Tuning a minibinder against a cyanobacterial glyoxalase-family protein

A phenylalanine on a helix of the target offers a greasy landmark in a site otherwise rich in acidic and polar side chains. The target is a glyoxalase/bleomycin resistance protein/dioxygenase from Cyanophyceae, and the binder was a 64-residue helical miniprotein. All structures and changes in binding described here came from computational modelling, and none was measured.

Target sequence: MWLKAIDHIQVTSTPDLETAMLFFYGQALGLAEIPKPASLSAVGAWYQLGNTQVHIATETEIHNAQSRRHIAFEVENLETFRQHLQNLKVEIIPDRQPLANCDRFYLRDPAGNRIEILELKTDIRST

Starting binder sequence: GVEDMTEAELRREIRAVFRTMGRLWKKQSEGTLTPADAAELARAEARLEALDRELKRKQRASRQ

Backbone model:
Amino acid sequence: MWLKAIDHIQVTSTPDLETAMLFFYGQALGLAEIPKPASLSAVGAWYQLGNTQVHIATETEIHNAQSRRHIAFEVENLETFRQHLQNLKVEIIPDRQPLANCDRFYLRDPAGNRIEILELKTDIRST
Amino acid sequence: GVEDMTEAELRREIRAVFRTMGRLWKKQSEGTLTPADAAELARAEARLEALDRELKRKQRASRQ
Repeated sequence: MWLKAIDHIQVTSTPDLETAMLFFYGQALGLAEIPKPASLSAVGAWYQLGNTQVHIATETEIHNAQSRRHIAFEVENLETFRQHLQNLKVEIIPDRQPLANCDRFYLRDPAGNRIEILELKTDIRST
Repeated sequence: GVEDMTEAELRREIRAVFRTMGRLWKKQSEGTLTPADAAELARAEARLEALDRELKRKQRASRQ
């Protein structure tokens, strides 16, 4: 097989939303920031999640809010994470098309990027 | 003031303020936020706003 893994995912923001984006990914989602190479711009940030990185970059113009493109993050406990996000006043967008194998909800980050948050259901609880 | 800070200094300070706010919001979610903590959070929010406003001002100036 030629491909081994997803090395990283990049989401974009306008420059005026950069600070809100960094707070969202670093604090609200709790991703660990990692250093960017010194040869690259200090704008944005890189975060580590397992073996994959999330990169925040800026663009002059974005159309994220009109897009269905998204990253899906798996969590250990969906309801605990939902409560954490609600305490931070992050809007929760309910799942309107339930799946048999997971529970999920959606978010929009400050730049409008769509995010799916899911917890896989265990076989023990399946009917 | 913040007007004298470089972009690099502003970015470092913003991250420091993030860590303070993250710590206090965790206490809020756990129900352990004291009145002193709430005052600290309010000051951190105000500090972040000032830092971010100055960073944006410097970014706009550098794009000319």

In the starting model, the binder's first helix laid F18, M21 and W25 against that phenylalanine, target F23, while binder R11 and R15 paired with target E18 and E33. From the second helix, binder D52, K56 and Q59 reached target T19, D16 and E18, respectively. Each mutant was compared with the parent sequence, meaning the best design up to that point. Mutations always refer to the binder.

The first mutant, R11N+F18V, was predicted to destabilize the complex severely. In the parent, binder R11 formed a salt bridge with target E18 and lay against A42 and V43, while binder F18 nestled among target T19, L22, F23 and Q27. The mutant could not be placed reliably. Losing a charge and much of a hydrophobic side chain could each have contributed.

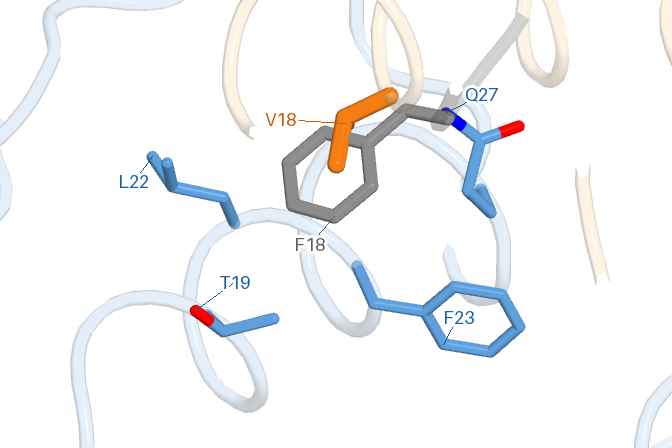
F18V beside target T19, L22, F23 and Q27, with the old side chain in gray, the new one in orange and target residues in blue. Dashes in these pictures mark polar contacts in a single prediction; the discussion ignores those that don't recur across predictions.

With R11K+R15L, computed binding went down sharply. Binder R15 had made a salt bridge with target E33 and a hydrogen bond to the backbone of target G44, and a leucine side chain can do neither. Lysine kept the charge at position 11, but the model found no dependable arrangement for the pair.

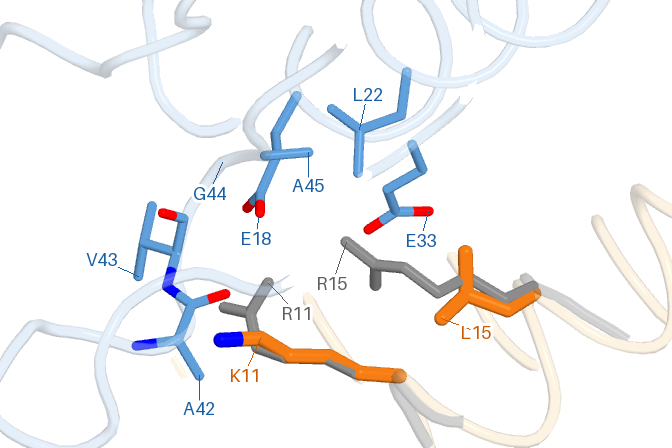
R11K+R15L, overlaid on the parent's pose, near target E18, E33, V43 and G44.

R15Y alone produced a large predicted loss, again leaving the binder's position uncertain. This isolated position 15: a rigid, neutral ring apparently could not replace a flexible cation serving both target E33 and the G44 backbone.

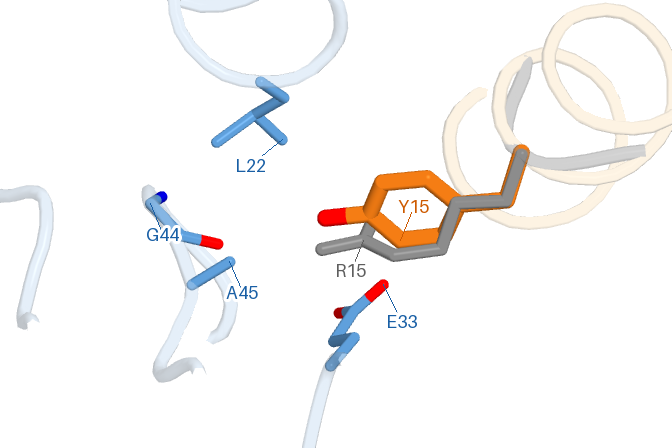
R15Y, overlaid on the parent's pose, near target L22, E33, G44 and A45.

Predicted binding was essentially unchanged by Q59S. The shorter serine gave up glutamine's hydrogen bond to target E18 and found no lasting partner, suggesting that this bond contributed little. The parent sequence was kept.

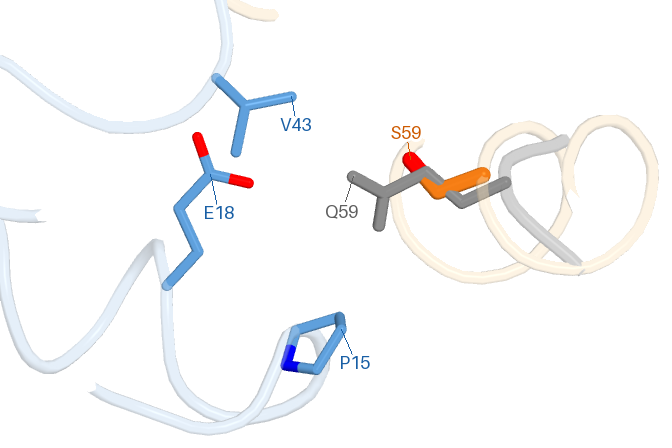
Q59S with target P15, E18 and V43.

S29D was predicted to stabilize the complex. On the binder's first helix, serine had simply rested against target N87, whereas aspartate hydrogen-bonded to both H84 and N87 and sat against the histidine. A carboxylate is a good acceptor for such donors, which probably explains the gain. This mutant became the parent sequence.

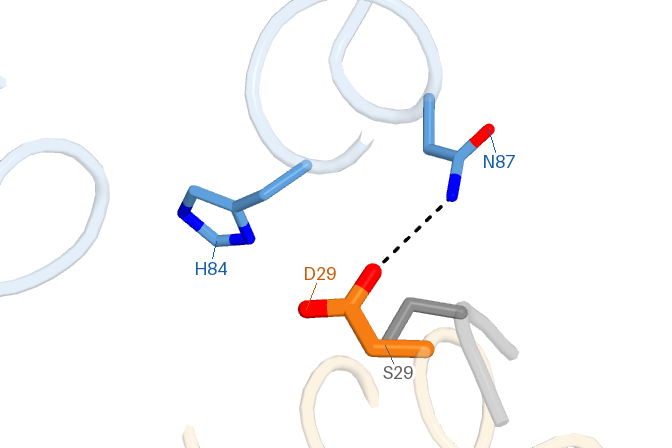
S29D with target H84 and N87.

The modelled interaction got much weaker with F18M+D52L, and no trustworthy pose emerged. Methionine replaced the ring beside target F23, while leucine removed the group through which binder D52 hydrogen-bonded to target T19. This mutant alone could not separate the two effects.

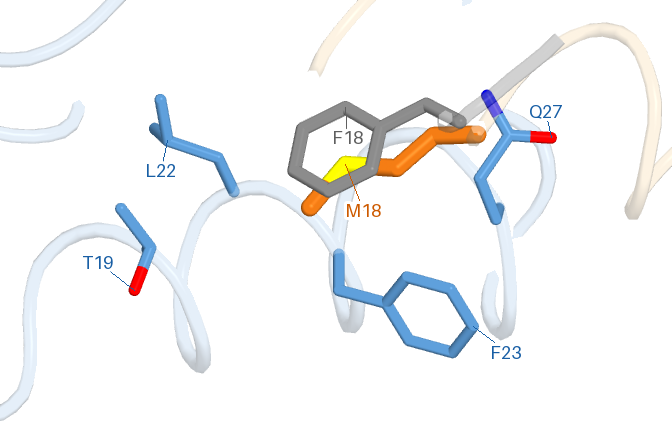
F18M with target T19, L22, F23 and Q27.

L48F, on the second helix, reduced predicted binding. Leucine had only grazed target T19; phenylalanine pressed against it, and binder I14 also gained contact there, but binder M21 lost its hold on target F23. The extra bulk may have traded a useful hydrophobic contact for less valuable ones.

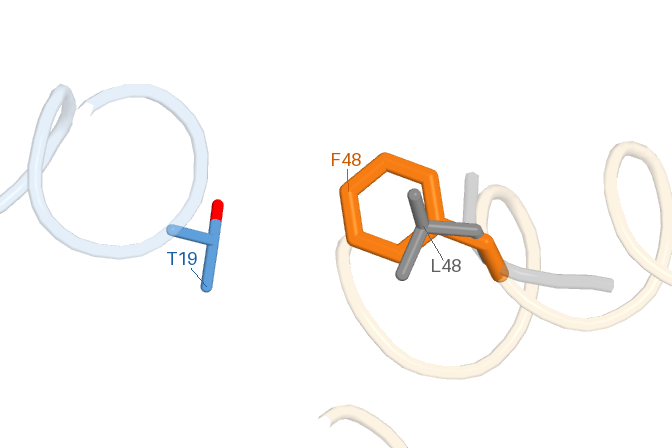
L48F with target T19.

For R11W+D52Y, the result was a large predicted loss. Bulky aromatics replaced both the salt bridge to target E18 and the short side chain bonded to target T19. Crowding and lost polar pairing were both plausible causes, though the model was too uncertain to show either.

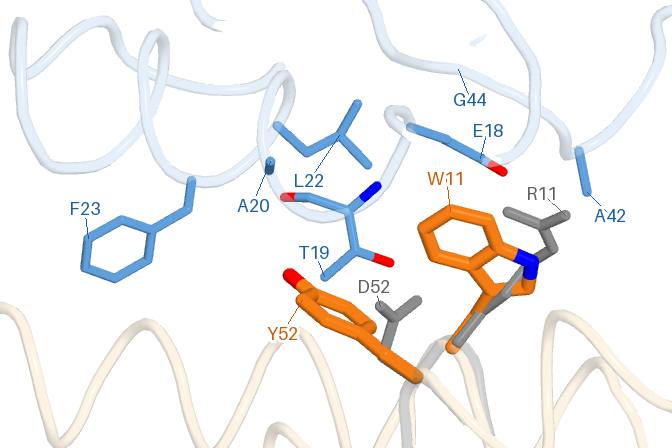
R11W+D52Y, overlaid on the parent's pose, near target E18, T19, F23 and A42.

Computed binding went down with F18I. Isoleucine still touched target L22 and F23 but no longer reached T19 or Q27. Elsewhere, binder R11 settled against target E18, and binder D29 lost its hydrogen bond to target N87. A side chain that branches close to the backbone seemed to fit this patch less well than phenylalanine.

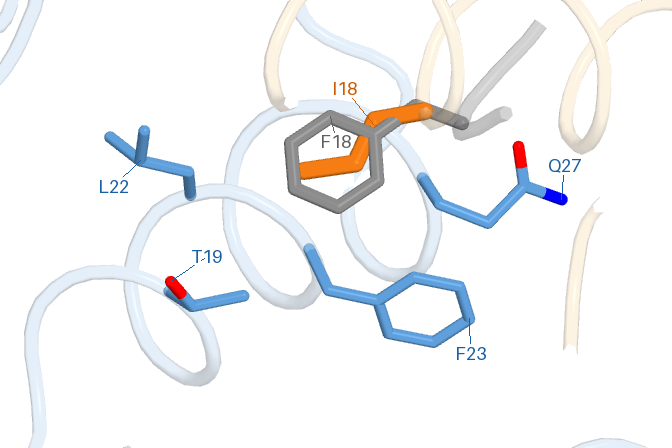
F18I with target T19, L22, F23 and Q27.

Q28M+A50E brought a predicted gain. Binder residue 28 only brushed target N87 both before and after, and residue 50 had no persistent target contact in either form, so the contacts did not explain the result. Both mutations were carried into the new parent sequence, with neither singled out as the cause.

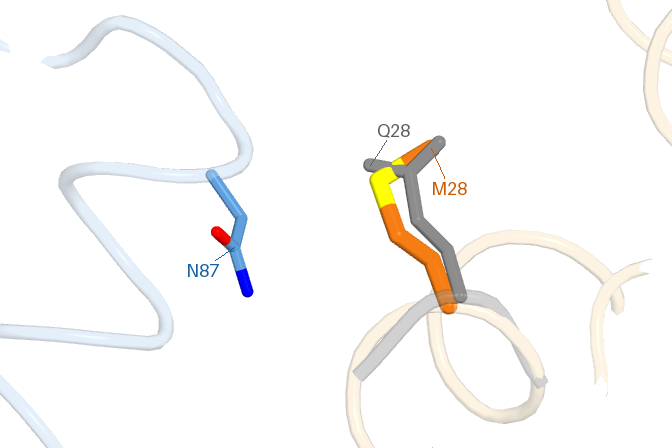
Q28M with target N87.

I14M+D52R was predicted to destabilize the complex greatly, and the binder had no convincing placement. Binder I14 had lain at the fringe of target T19, while D52 bonded directly to it. A long, positive arginine may have been a poor substitute for the compact acceptor, although the methionine could have contributed too.

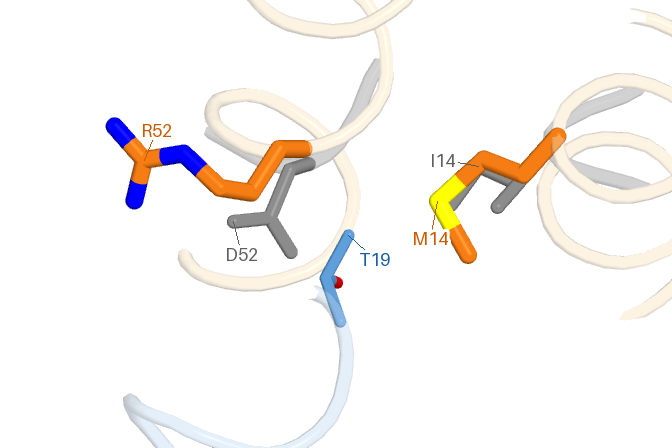
I14M+D52R with target T19.

Predicted binding was greatly reduced by R11P. Proline kept none of arginine's contacts with target E18, A42 and V43, and the binder shifted. Binder F18 lost contact with target T19, M21 with target F23, and D29 lost its hydrogen bond to target H84. Because proline also disrupts helices, the damage probably went beyond the missing charge.

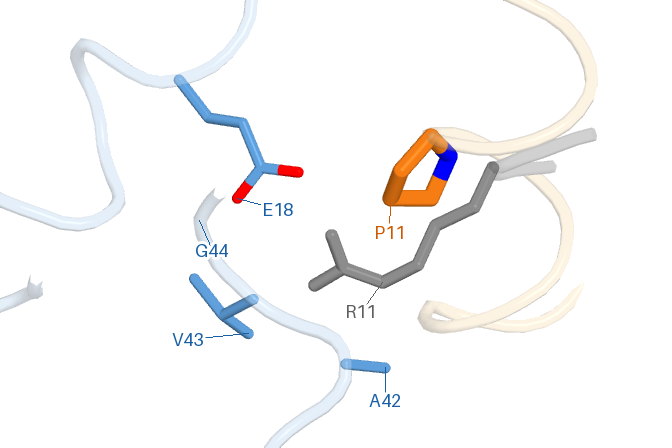
R11P with target E18, A42, V43 and G44.

K56Y+Q59W made the modelled interaction weaker. Tyrosine stayed against target D16 but lacked lysine's hydrogen bond to its backbone. Tryptophan leaned on target P15, where glutamine in this parent had only skimmed E18 and V43. The binder moved, and its R15 lost the bond to target G44, so the added aromatic surface apparently did not make up for the lost polar contacts.

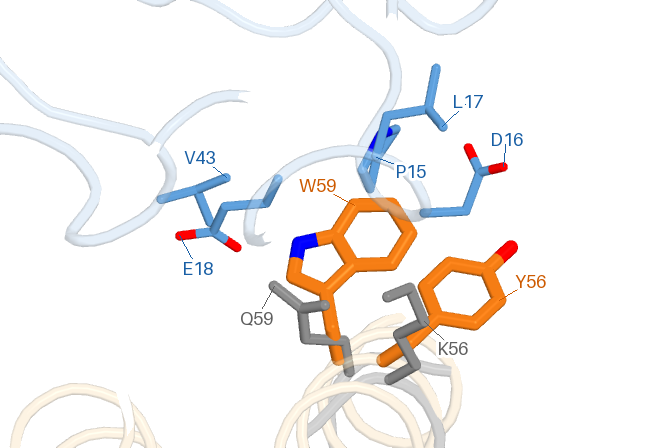
K56Y+Q59W with target P15, D16, E18 and V43.

With W25Y, computed binding went up. In the parent, tryptophan touched target L88 but had lost its original contact with F23, whereas tyrosine reached both. The smaller ring probably fitted better between these hydrophobic residues, and the mutant became the parent sequence.

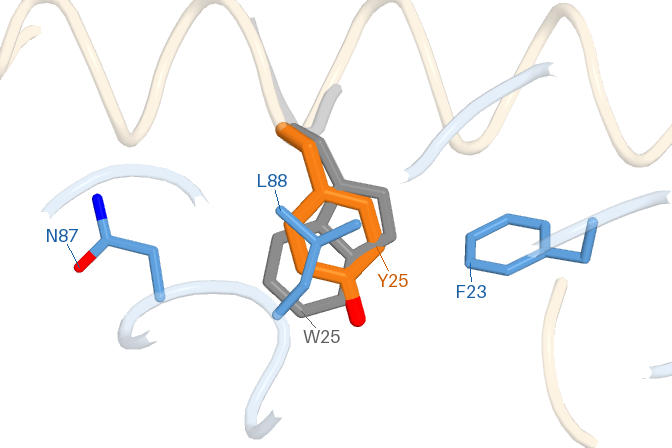
W25Y with target F23, N87 and L88.

R15K+F18L left predicted binding about level. Lysine preserved the salt bridge to target E33 and the bond to the G44 backbone, and also lay against target L22 and E33. Leucine retained target L22, F23 and Q27, adding a backbone hydrogen bond to Q27 but losing T19. Binder M28 lost contact with target N87, and the hydrogen bonds from binder D29 to N87 and from binder K56 to target D16 disappeared. Keeping the chemical character of both positions seemed enough to break even, and the parent stayed.

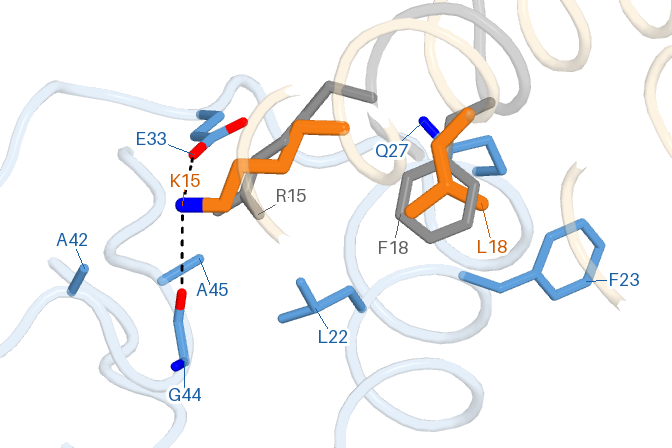
R15K+F18L with target L22, F23, Q27, E33 and G44.

A predicted loss followed M21I+D29I. Isoleucine at 21 still met target F23, but isoleucine at 29 merely touched target N87, without aspartate's hydrogen bonds to H84 and N87. Binder M28 also slipped away from N87. The missing bonds offered the likeliest explanation, consistent with S29D, though M21I was not tested alone.

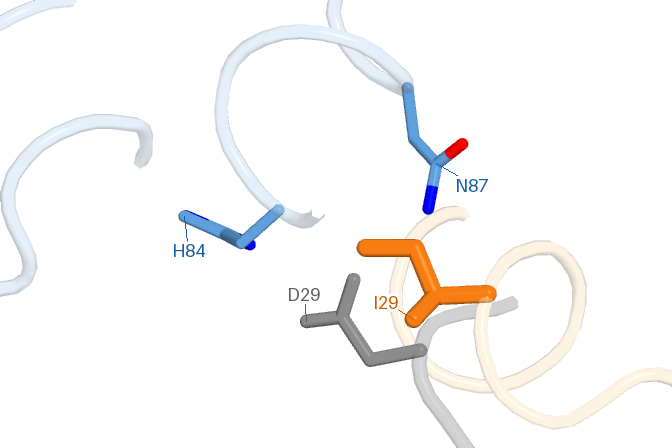
D29I with target H84 and N87.

Q59K made no appreciable difference to computed binding and was not adopted. Lysine replaced the hydrogen bond to target E18 with a salt bridge and also bonded to the backbone of target P15. At an exposed edge, such bonds may barely repay the cost of displacing water, which would fit the indifference to serine as well.

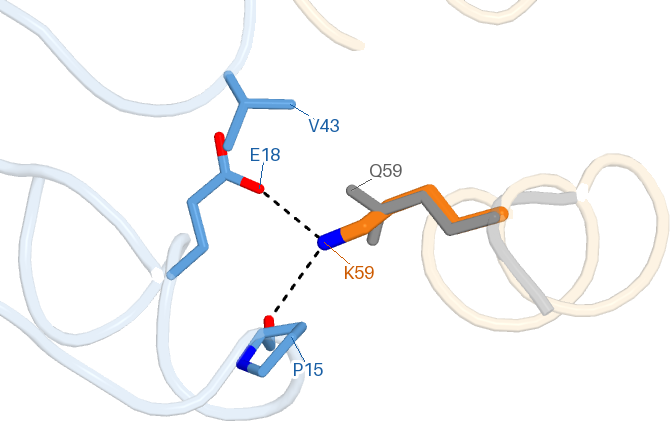
Q59K with target P15, E18 and V43.

Predicted binding also held steady with F18M+R19A, leaving the parent in place. Methionine kept target L22 and F23 but not T19 or Q27, binder residue 19 remained at the margin of target Q27, and binder R15 gained contact with target E33. This pointed to D52L as the likelier problem in F18M+D52L, although the backgrounds differed. It also showed that contacts alone could not rank position 18, since isoleucine had touched the same residues and fared worse; methionine's flexibility may have helped.

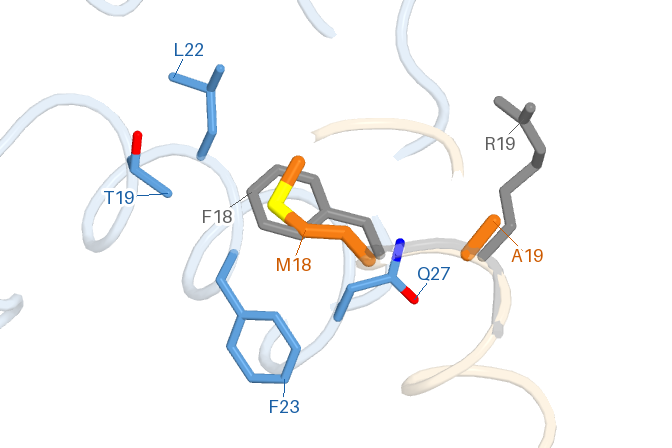
F18M+R19A with target T19, L22, F23 and Q27.

M21K+Y25F made the modelled interaction far weaker. Lysine still lay against target F23, and phenylalanine against F23 and L88. Binder R15 even gained contact with target E33, and binder G22 a backbone hydrogen bond to target Q27. The contacts therefore did not account for the loss. Burying a charge beside F23 is a plausible cause, but removal of the tyrosine hydroxyl could not be ruled out.

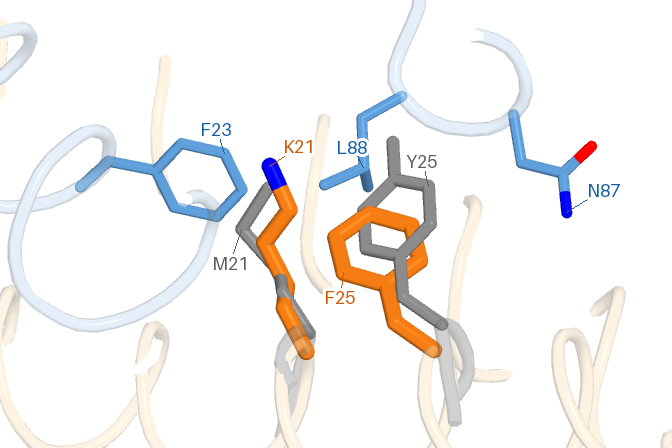
M21K+Y25F with target F23, N87 and L88.

The best design was W25Y+Q28M+S29D+A50E, with a confidently modelled interface and a large predicted gain over the start.

Final binder sequence: GVEDMTEAELRREIRAVFRTMGRLYKKMDEGTLTPADAAELARAEARLEELDRELKRKQRASRQ

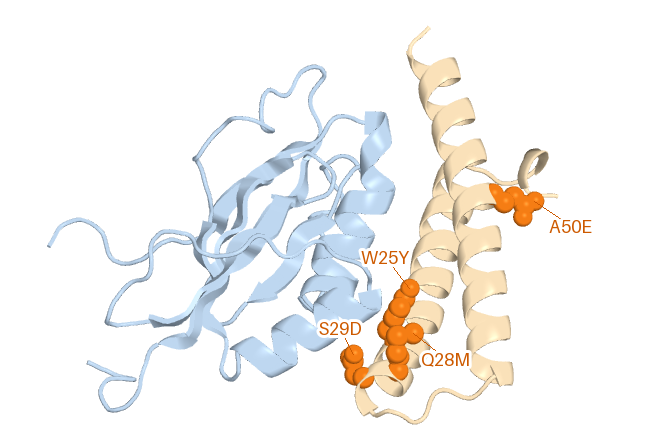
The final complex, with the target in pale blue, the binder in pale orange and side chains that differ from the start as orange spheres.

The predictions favor a hydrophobic center around target L22, F23 and L88, covered by binder F18, M21 and Y25. Leucine or methionine was tolerated at 18 alongside other mutations, whereas mutants with valine or isoleucine there fared worse. Tyrosine was preferred to tryptophan at 25, and a charge at 21 is suspect.

Around that center, the predictions favor matched polar partners: binder R11 for target E18, arginine or perhaps lysine at 15 for target E33 and the G44 backbone, D29 for target H84 and N87, and D52 for target T19. The cases for R15 and D29 are the clearest, since D52 was only changed in pairs and R11 alone only to proline. Binder K56 is worth keeping by target D16, and M28 and E50 helped as a pair for unclear reasons, while position 59 accepted glutamine, serine or lysine. The models argue against proline at 11, extra bulk at 48, and exchanging the polar anchors for aromatic or greasy side chains.